The binder covered a broad surface of its target, a thioredoxin family protein from Fulvivirga, running from a pair of glycine-bearing loops across a short helix to an exposed strand and the amino-terminal helix.

Target sequence: MSKFQELINGNKPVLVDFFSSIAGSGRSRDPLLNELKTEMGEKARIVRVNVDNNKHAAFTYGVNGVPTFILFKSGQVQWKHFGKTAKDEVSAILNQFV

Starting sequence of the 94-residue minibinder: SKFLDYIRRVIKEFKKLFDELFKKLKKGEDVKETIDDIIDLAENLILSLEIALDMLENPFPPPVNFTVLVPGGSYTVTEDPSGDTVTVTYTPDN

Here is the predicted structure of the unmutated complex.
């Protein structure tokens, strides 16, 4: 089992930010993710995947554009969102699976 | 096919945005947001085409490389395709 599969099959919710260094650069999520990593602490995993170097992962999870969030719990996709979103919305969804 | 459906949706969205652009140009209205939307759509189309090309050229999935965000920094996890080597690199926040 790959390290990514081990991560998403763990006992904590995992939020994955699929991003590109080339596409969607005007939609940076850095401030939102910096707040989330501090707020969630050990309750959840906040993860980034660069699609430019992980195109197969983008295909596997149906990522057709960036930025895209996918929330995993116990290996299952629970939420998927393309585009801009508010930190409070993401935080509320994450707390449903803690 | 799912790819053809995606292409049809992108074509429809381009037509909508270009129609909006040309209407605003005729009226002398600000076009910046519409141009930004066109650029974003084009960038995401290019990415989708690169993903499709990669799947055709590289049929065996490599391990996913990923970064875990932690307070004070991040850890990037890179796994060798053989599974023998896992590299973890820490990058502190500045």
């Amino acid at each position: 089992m790959s390290k990514f599969q081990e991560l998403i099959n763990g006992n904590k919710p995992v939020l994955v930010d699929f991003f590109s260094s080339i596409a969607g650069s005007g939609r940076s999520r850095d401030p939102l993710l910096n707040e989330l990593k501090t707020e969630m602490g050990e309750k959840a995993r906040i993860v980034r995947v660069n699609v430019d170097n992980n195109k197969h992962a983008a295909f596997t999870y149906g990522v057709n554009g960036v930025p895209t969030f996918i929330l995993f719990k116990s290996g299952q996709v629970q939420w998927k969102h393309f585009g801009k979103t508010a930190k409070d919305e993401v935080s509320a969804i994450l707390n449903q699976f803690v | 096919s799912k790819f053809l459906d995606y292409i049809r949706r992108v074509i429809k969205e381009f037509k909508k945005l270009f129609d909006e652009l040309f209407k605003k140009l005729k009226k002398g209205e600000d076009v910046k947001e519409t141009i930004d939307d066109i650029i974003d759509l084009a960038e995401n189309l290019i990415l989708s085409l690169e993903i499709a090309l990669d799947m055709l050229e590289n049929p065996f999935p490599p391990p996913v490389n990923f970064t875990v965000l932690v307070p004070g920094g991040s850890y990037t996890v890179t796994e060798d395709p053989s599974g023998d080597t896992v590299t973890v690199t820490y990058t502190p926040d500045n």

In the starting design, the binder's second helix lay against target A23, V51, K55, F59 and V66. A loop led past target H56 into the binder's first strand, which paired with the backbone of target I46 and R48. All structures and binding outcomes described here came from computation, not from experiment. Below, target residues are labelled as such, and all others belong to the binder.

Round 1 tested P61Y/E79Y. In the loop, P61 had rested on target H56, while E79, in the second strand, had touched target S2 and hydrogen-bonded to the backbone of target K3. The variant was predicted to be a far weaker binder than the starting design, which remained the running best. It could not be placed reliably on the target, so neither swap could be singled out.

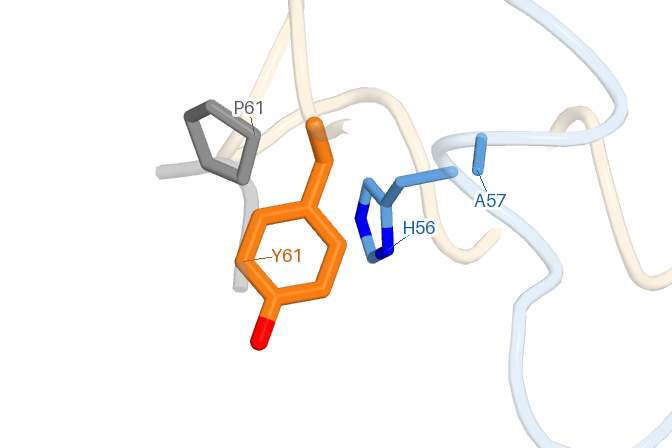
P61Y beside target H56 and A57, with the old side chain in gray, the new one in orange and target residues in blue. Each close-up shows one of several predicted models, with close polar atoms joined by dashes; the discussion ignores those that don't recur across predictions.

Round 2 combined V77H/E79K in the second strand, where V77 had lain against target K3 and E79 had engaged target S2 and K3. Predicted binding deteriorated sharply, and the pair was dropped. Neither new residue held a contact, and V86 also lost target K3. A lysine may have been repelled by that target lysine, although the histidine could also have been responsible.

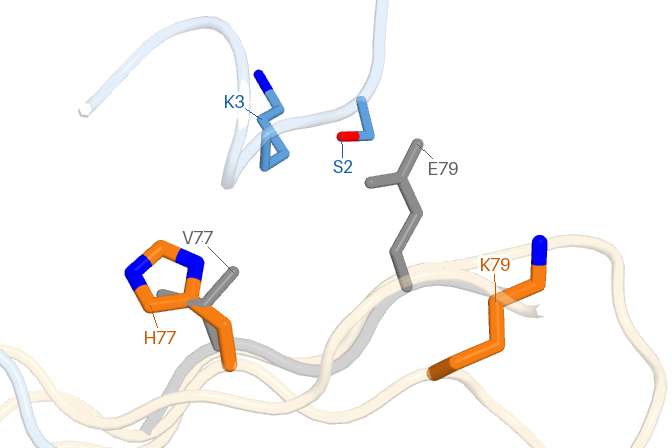
V77H and E79K with target S2 and K3.

Round 3 made V68L in the first strand, where valine had only grazed target I46 and V47. With this swap, modelled binding stayed put, and valine was retained. The longer leucine reached target R45, a contact that apparently added little.

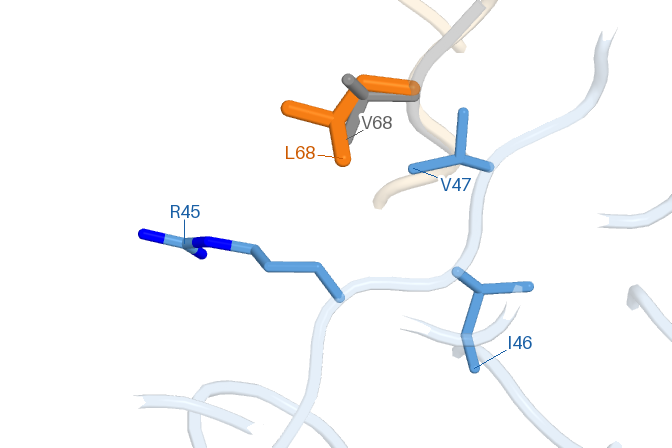
V68L with target R45, I46 and V47.

Round 4 tested L69V/E79Y. In the first strand, L69 had nestled among target L33, K37, I46 and R48 and paired with the backbone of target I46; E79 had met target S2 and K3. The variant was computed to be a much weaker binder and was discarded. No dependable binding arrangement emerged. Valine may have been too short for the site, but every variant that replaced E79 had fared very poorly, which also cast suspicion on the loss of that glutamate.

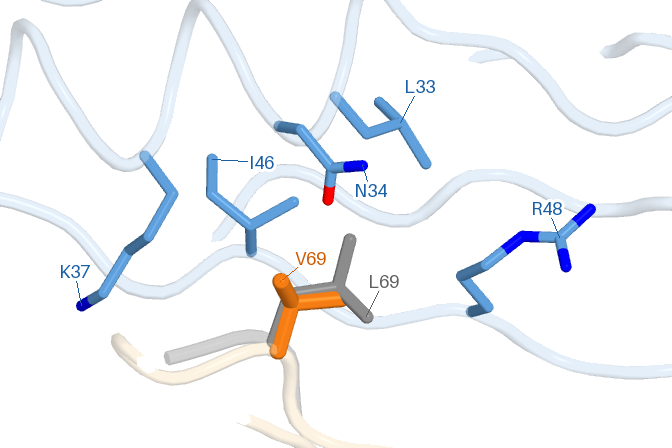
L69V with target L33, N34, K37, I46 and R48.

Round 5 made Y6F in the first helix, where tyrosine had leaned on target N64. Predicted binding remained comparable, and the running best was unchanged. Phenylalanine kept the contact, suggesting that the ring sufficed in this arrangement. Elsewhere, D40 ceased to lie against target R27.

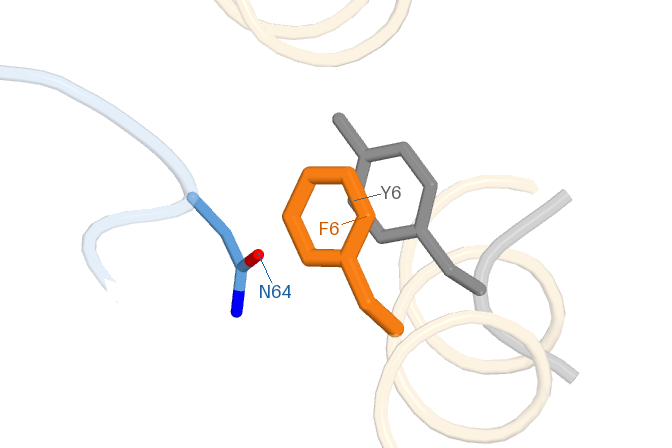
Y6F with target N64.

Round 6 tried V68Y, again replacing the valine that brushed target I46 and V47. Computed binding held level, and the swap was not adopted. Tyrosine touched and hydrogen-bonded to target R45, while D40 lost its packing against target R27. As with leucine, reaching target R45 seemed to offer no net benefit.

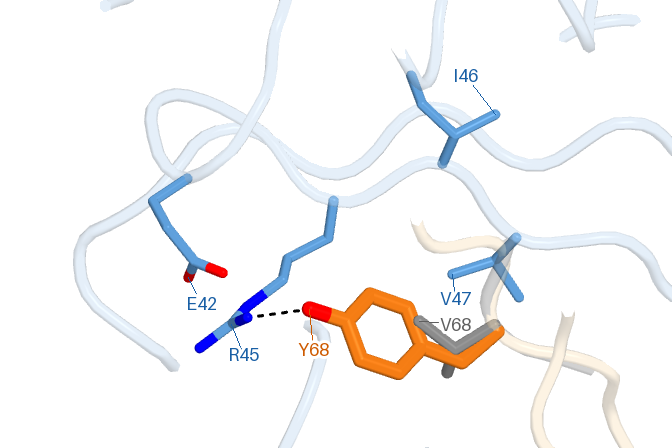
V68Y with target E42, R45, I46 and V47.

Round 7 introduced P71Q in the loop after the first strand, where proline had made glancing contact with target K37. The variant was predicted to be an equally effective binder and was not kept. Glutamine found no lasting partner, consistent with a peripheral position.

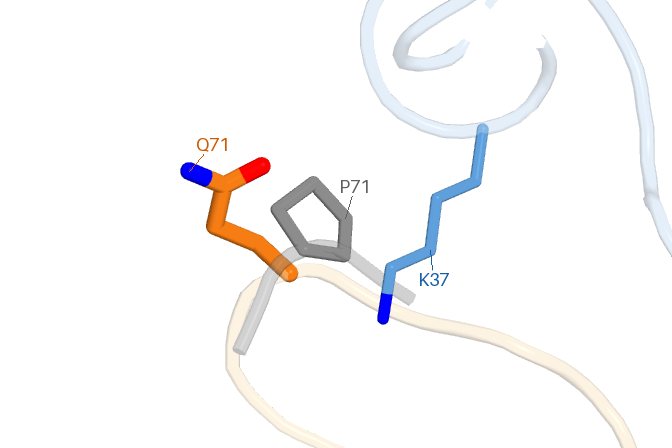
P71Q with target K37.

Round 8 made P62L in the loop after the second helix, where proline had scarcely reached target H56. Predicted binding improved, and the variant became the running best. Leucine settled against target H56 as P61 lost that contact, and the backbone of F60 gained a hydrogen bond to the same histidine. A longer side chain and a less constrained backbone may have let the loop fit more closely.

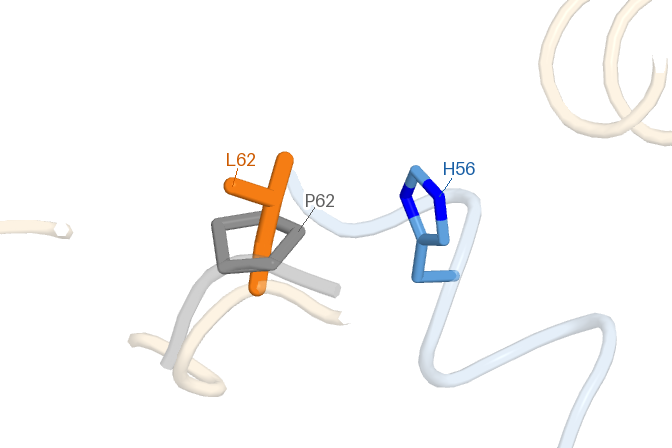
P62L with target H56.

Round 9 added V31P in the second helix, at a position without any persistent target contact. Modelled binding went up, and the swap was carried forward with P62L. Proline did not engage the target either, but K2 and Y6 gained contact with target F59, and E13 hydrogen-bonded to target N64. Meanwhile N58, F60 and L62 all lost contacts with target H56. Proline restricts the backbone, so it probably acted indirectly, shifting the helices and bringing the first one further into the interface.

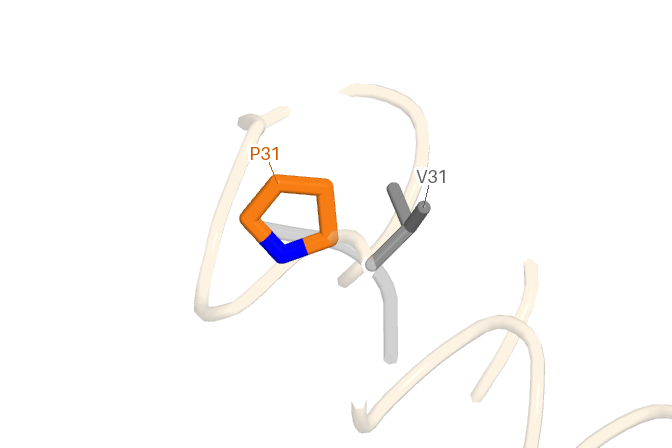
V31P, with the old binder laid onto the new pose and no target residue near enough to be drawn.

Round 10 tested L47N in the second helix, where leucine had covered target A23, V51 and V66. The variant was predicted to be a weaker binder than the running best and was set aside. Asparagine retained only target A23; I51 also lost target V51, and E43 lost its hydrogen bond to target G24. A polar amide was presumably a poor match for this nonpolar patch.

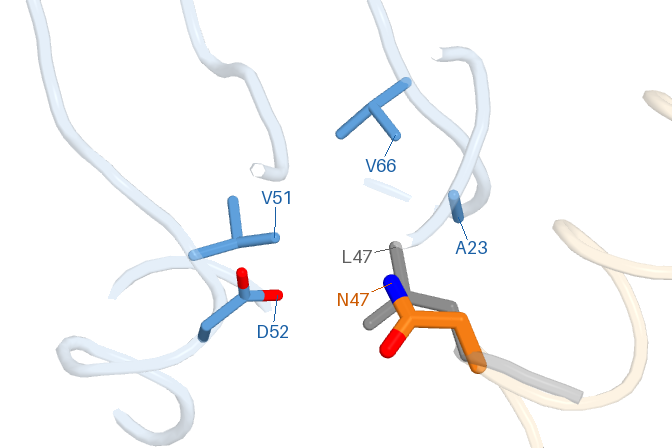
L47N with target A23, V51, D52 and V66.

Round 11 made D37S in the second helix, where aspartate had formed a salt bridge with target K84. Computed binding remained comparable, and aspartate stayed. Serine made no stable contact, so the bridge appeared dispensable, as is common for charge pairs that compete with water.

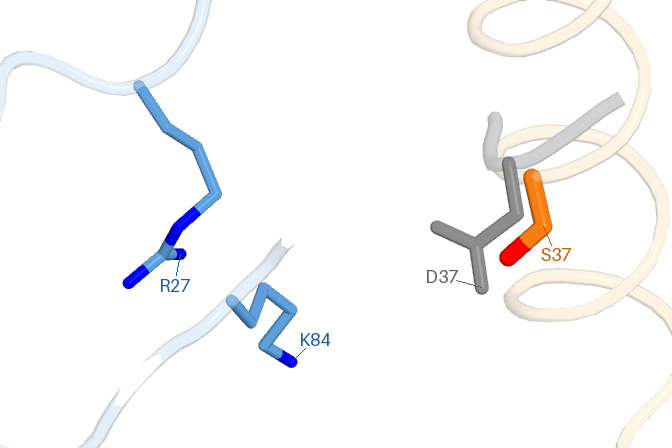
D37S with target R27 and K84.

Round 12 combined E43S/M55Y in the second helix. E43 had touched target A23 and hydrogen-bonded to the backbone of target G24, while M55 had rested on target H56 and F59. Predicted binding went up, and both swaps joined the running best. Serine kept the hydrogen bond without touching target A23, tyrosine kept only target F59, and S48 lost its hydrogen bond to the backbone of target N64. A short side chain may have made the bond to target G24 at less cost in flexibility, or ring-to-ring packing may have helped, but the two swaps were not tested separately.

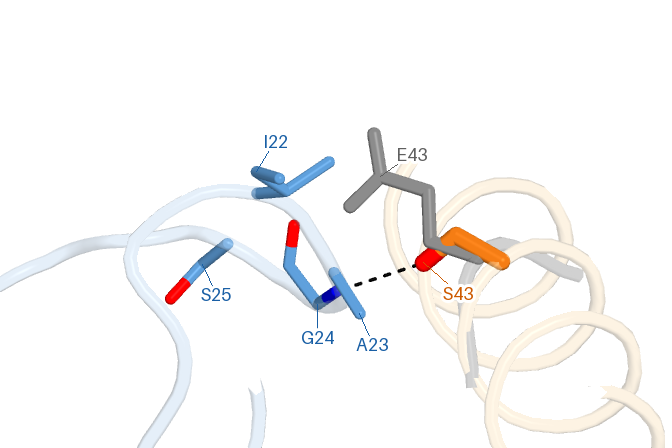
E43S with target I22, A23, G24 and S25.

Round 13 tested L47M/N65Q. L47 had covered target A23, V51 and V66, and the backbone of loop residue N65 had hydrogen-bonded to target N54. The variant was modelled as an equally effective binder and was not retained. Methionine kept leucine's partners and added target G65, while the backbone of P59 gained a hydrogen bond to target H56. Glutamine preserved the bond to target N54, which did not involve its side chain. Unlike asparagine, methionine seemed to supply the nonpolar bulk suited to position 47.

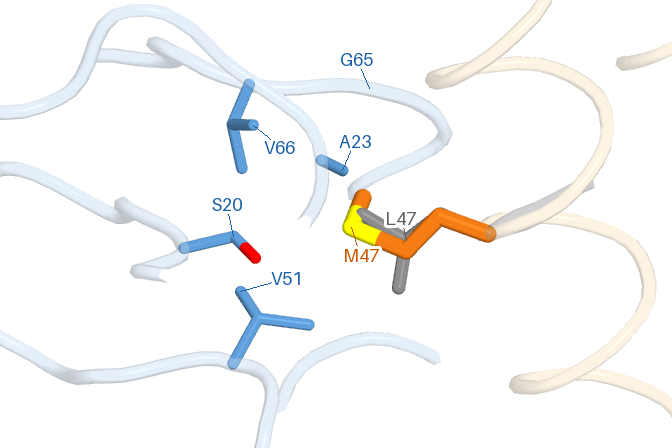
L47M with target S20, A23, V51, G65 and V66.

Round 14 paired L41M/D54S in the second helix, where L41 had met target F82 and D54 had lain beside target K55. Expected binding was about the same, and the running best stood. Methionine lost target F82, but F14 picked it up; serine kept target K55 and was joined there by E50. S48 exchanged its packing against target N64 for a hydrogen bond to that residue's backbone. Nearby residues may thus have compensated for what was lost.

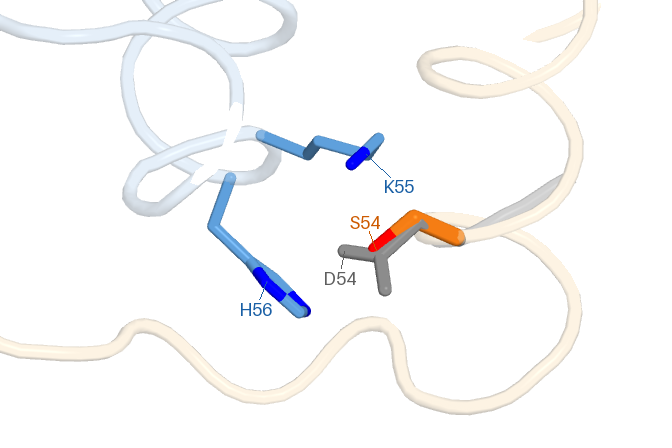
D54S with target K55 and H56.

Round 15 made D93G near the binder's carboxyl terminus, where aspartate had formed a salt bridge with target K37. Predicted binding stayed put, and the swap was left out. Glycine held no target contact, suggesting that this charge pair also contributed little.

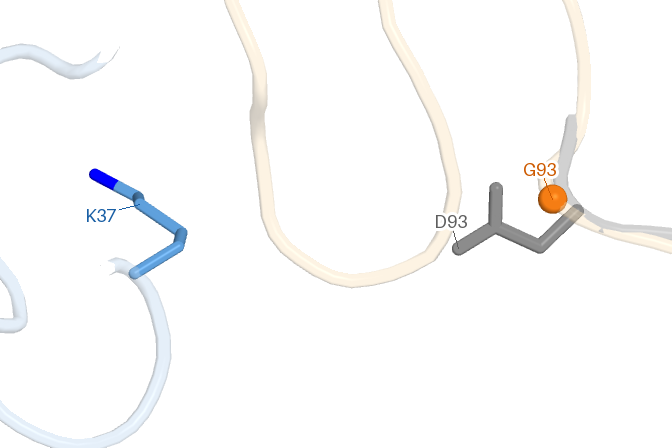
D93G with target K37.

Round 16 tested I51M/F66Y. In the second helix, I51 had sat among target V51, K55, A58 and F59; in the first strand, F66 had fitted against target K3, F4, L7 and V47. The variant was computed to be a weaker binder and was dropped. Tyrosine retained the ring's contacts and added a hydrogen bond to the backbone of target K3, whereas methionine lost target V51 and F59 and reached target N64. Among other shifts, A52 replaced K2 against target F59. Loss of isoleucine's compact fit was a plausible cause, though a cost from burying the tyrosine hydroxyl could not be excluded.

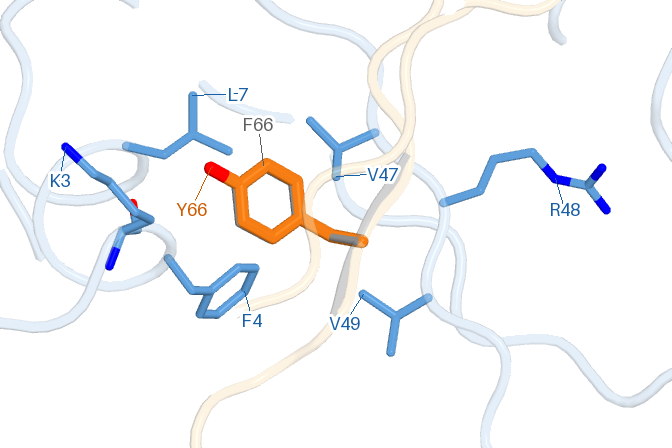
F66Y with target K3, F4, L7, V47, R48 and V49.

Round 17 combined D40E/F66M. D40, in the second helix, had lain against target G24 and S25, and F66 against target K3, F4, L7 and V47. Predicted binding remained comparable, and neither swap was kept. Both new residues preserved those contacts, suggesting that a longer acid was tolerated at position 40 and that nonpolar bulk could stand in for a ring at position 66.

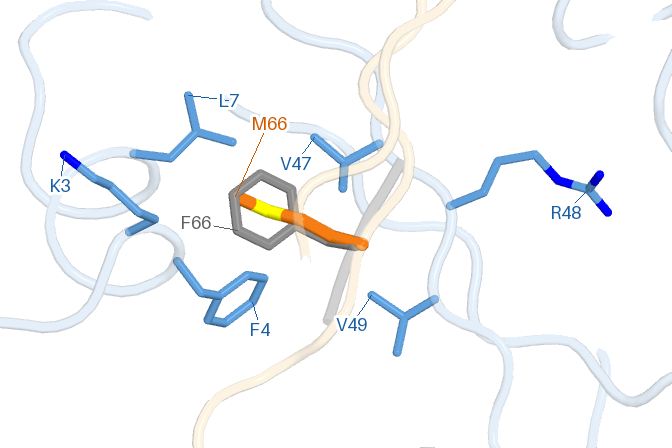
F66M with target K3, F4, L7, V47, R48 and V49.

The best design overall carried V31P/E43S/M55Y/P62L. Its interface was modelled with confidence, and it was predicted to bind far better than the starting design.

Its sequence: SKFLDYIRRVIKEFKKLFDELFKKLKKGEDPKETIDDIIDLASNLILSLEIALDYLENPFPLPVNFTVLVPGGSYTVTEDPSGDTVTVTYTPDN

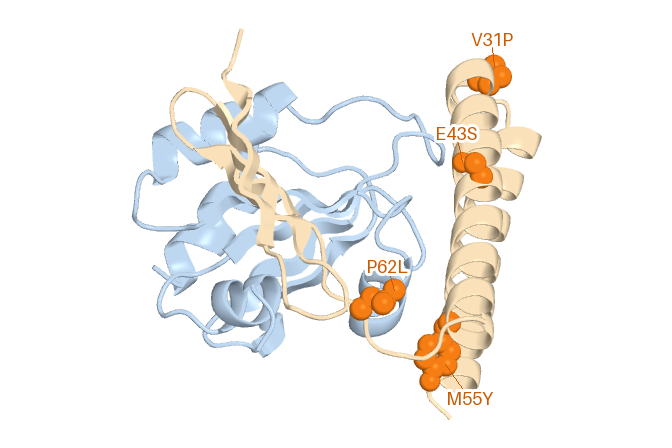
The whole final complex, with the target in pale blue, the binder in pale orange and side chains that differ from the start as orange spheres.

For this target, the predictions favored nonpolar side chains on the second helix: leucine or methionine at position 47 over target A23, V51 and V66, and probably isoleucine at 51 against target V51 and F59. Around them, they favored serine at 43, bonded to the backbone of target G24, in combination with tyrosine at 55 on target F59. Proline at 31 appeared to help by repositioning the helices, and leucine at 62 helped when introduced, although its contact did not persist. Along the paired strand, the favored designs held a large nonpolar residue at 66 against target F4, L7 and V47, and kept leucine at 69; V77 and E79 covered the target's amino terminus. The predictions argued against asparagine at 47 and, on evidence from paired swaps only, against I51M/F66Y and tyrosine or lysine at 79. They were largely indifferent to extra reach at 68 and to removing the salt bridge at either 37 or 93.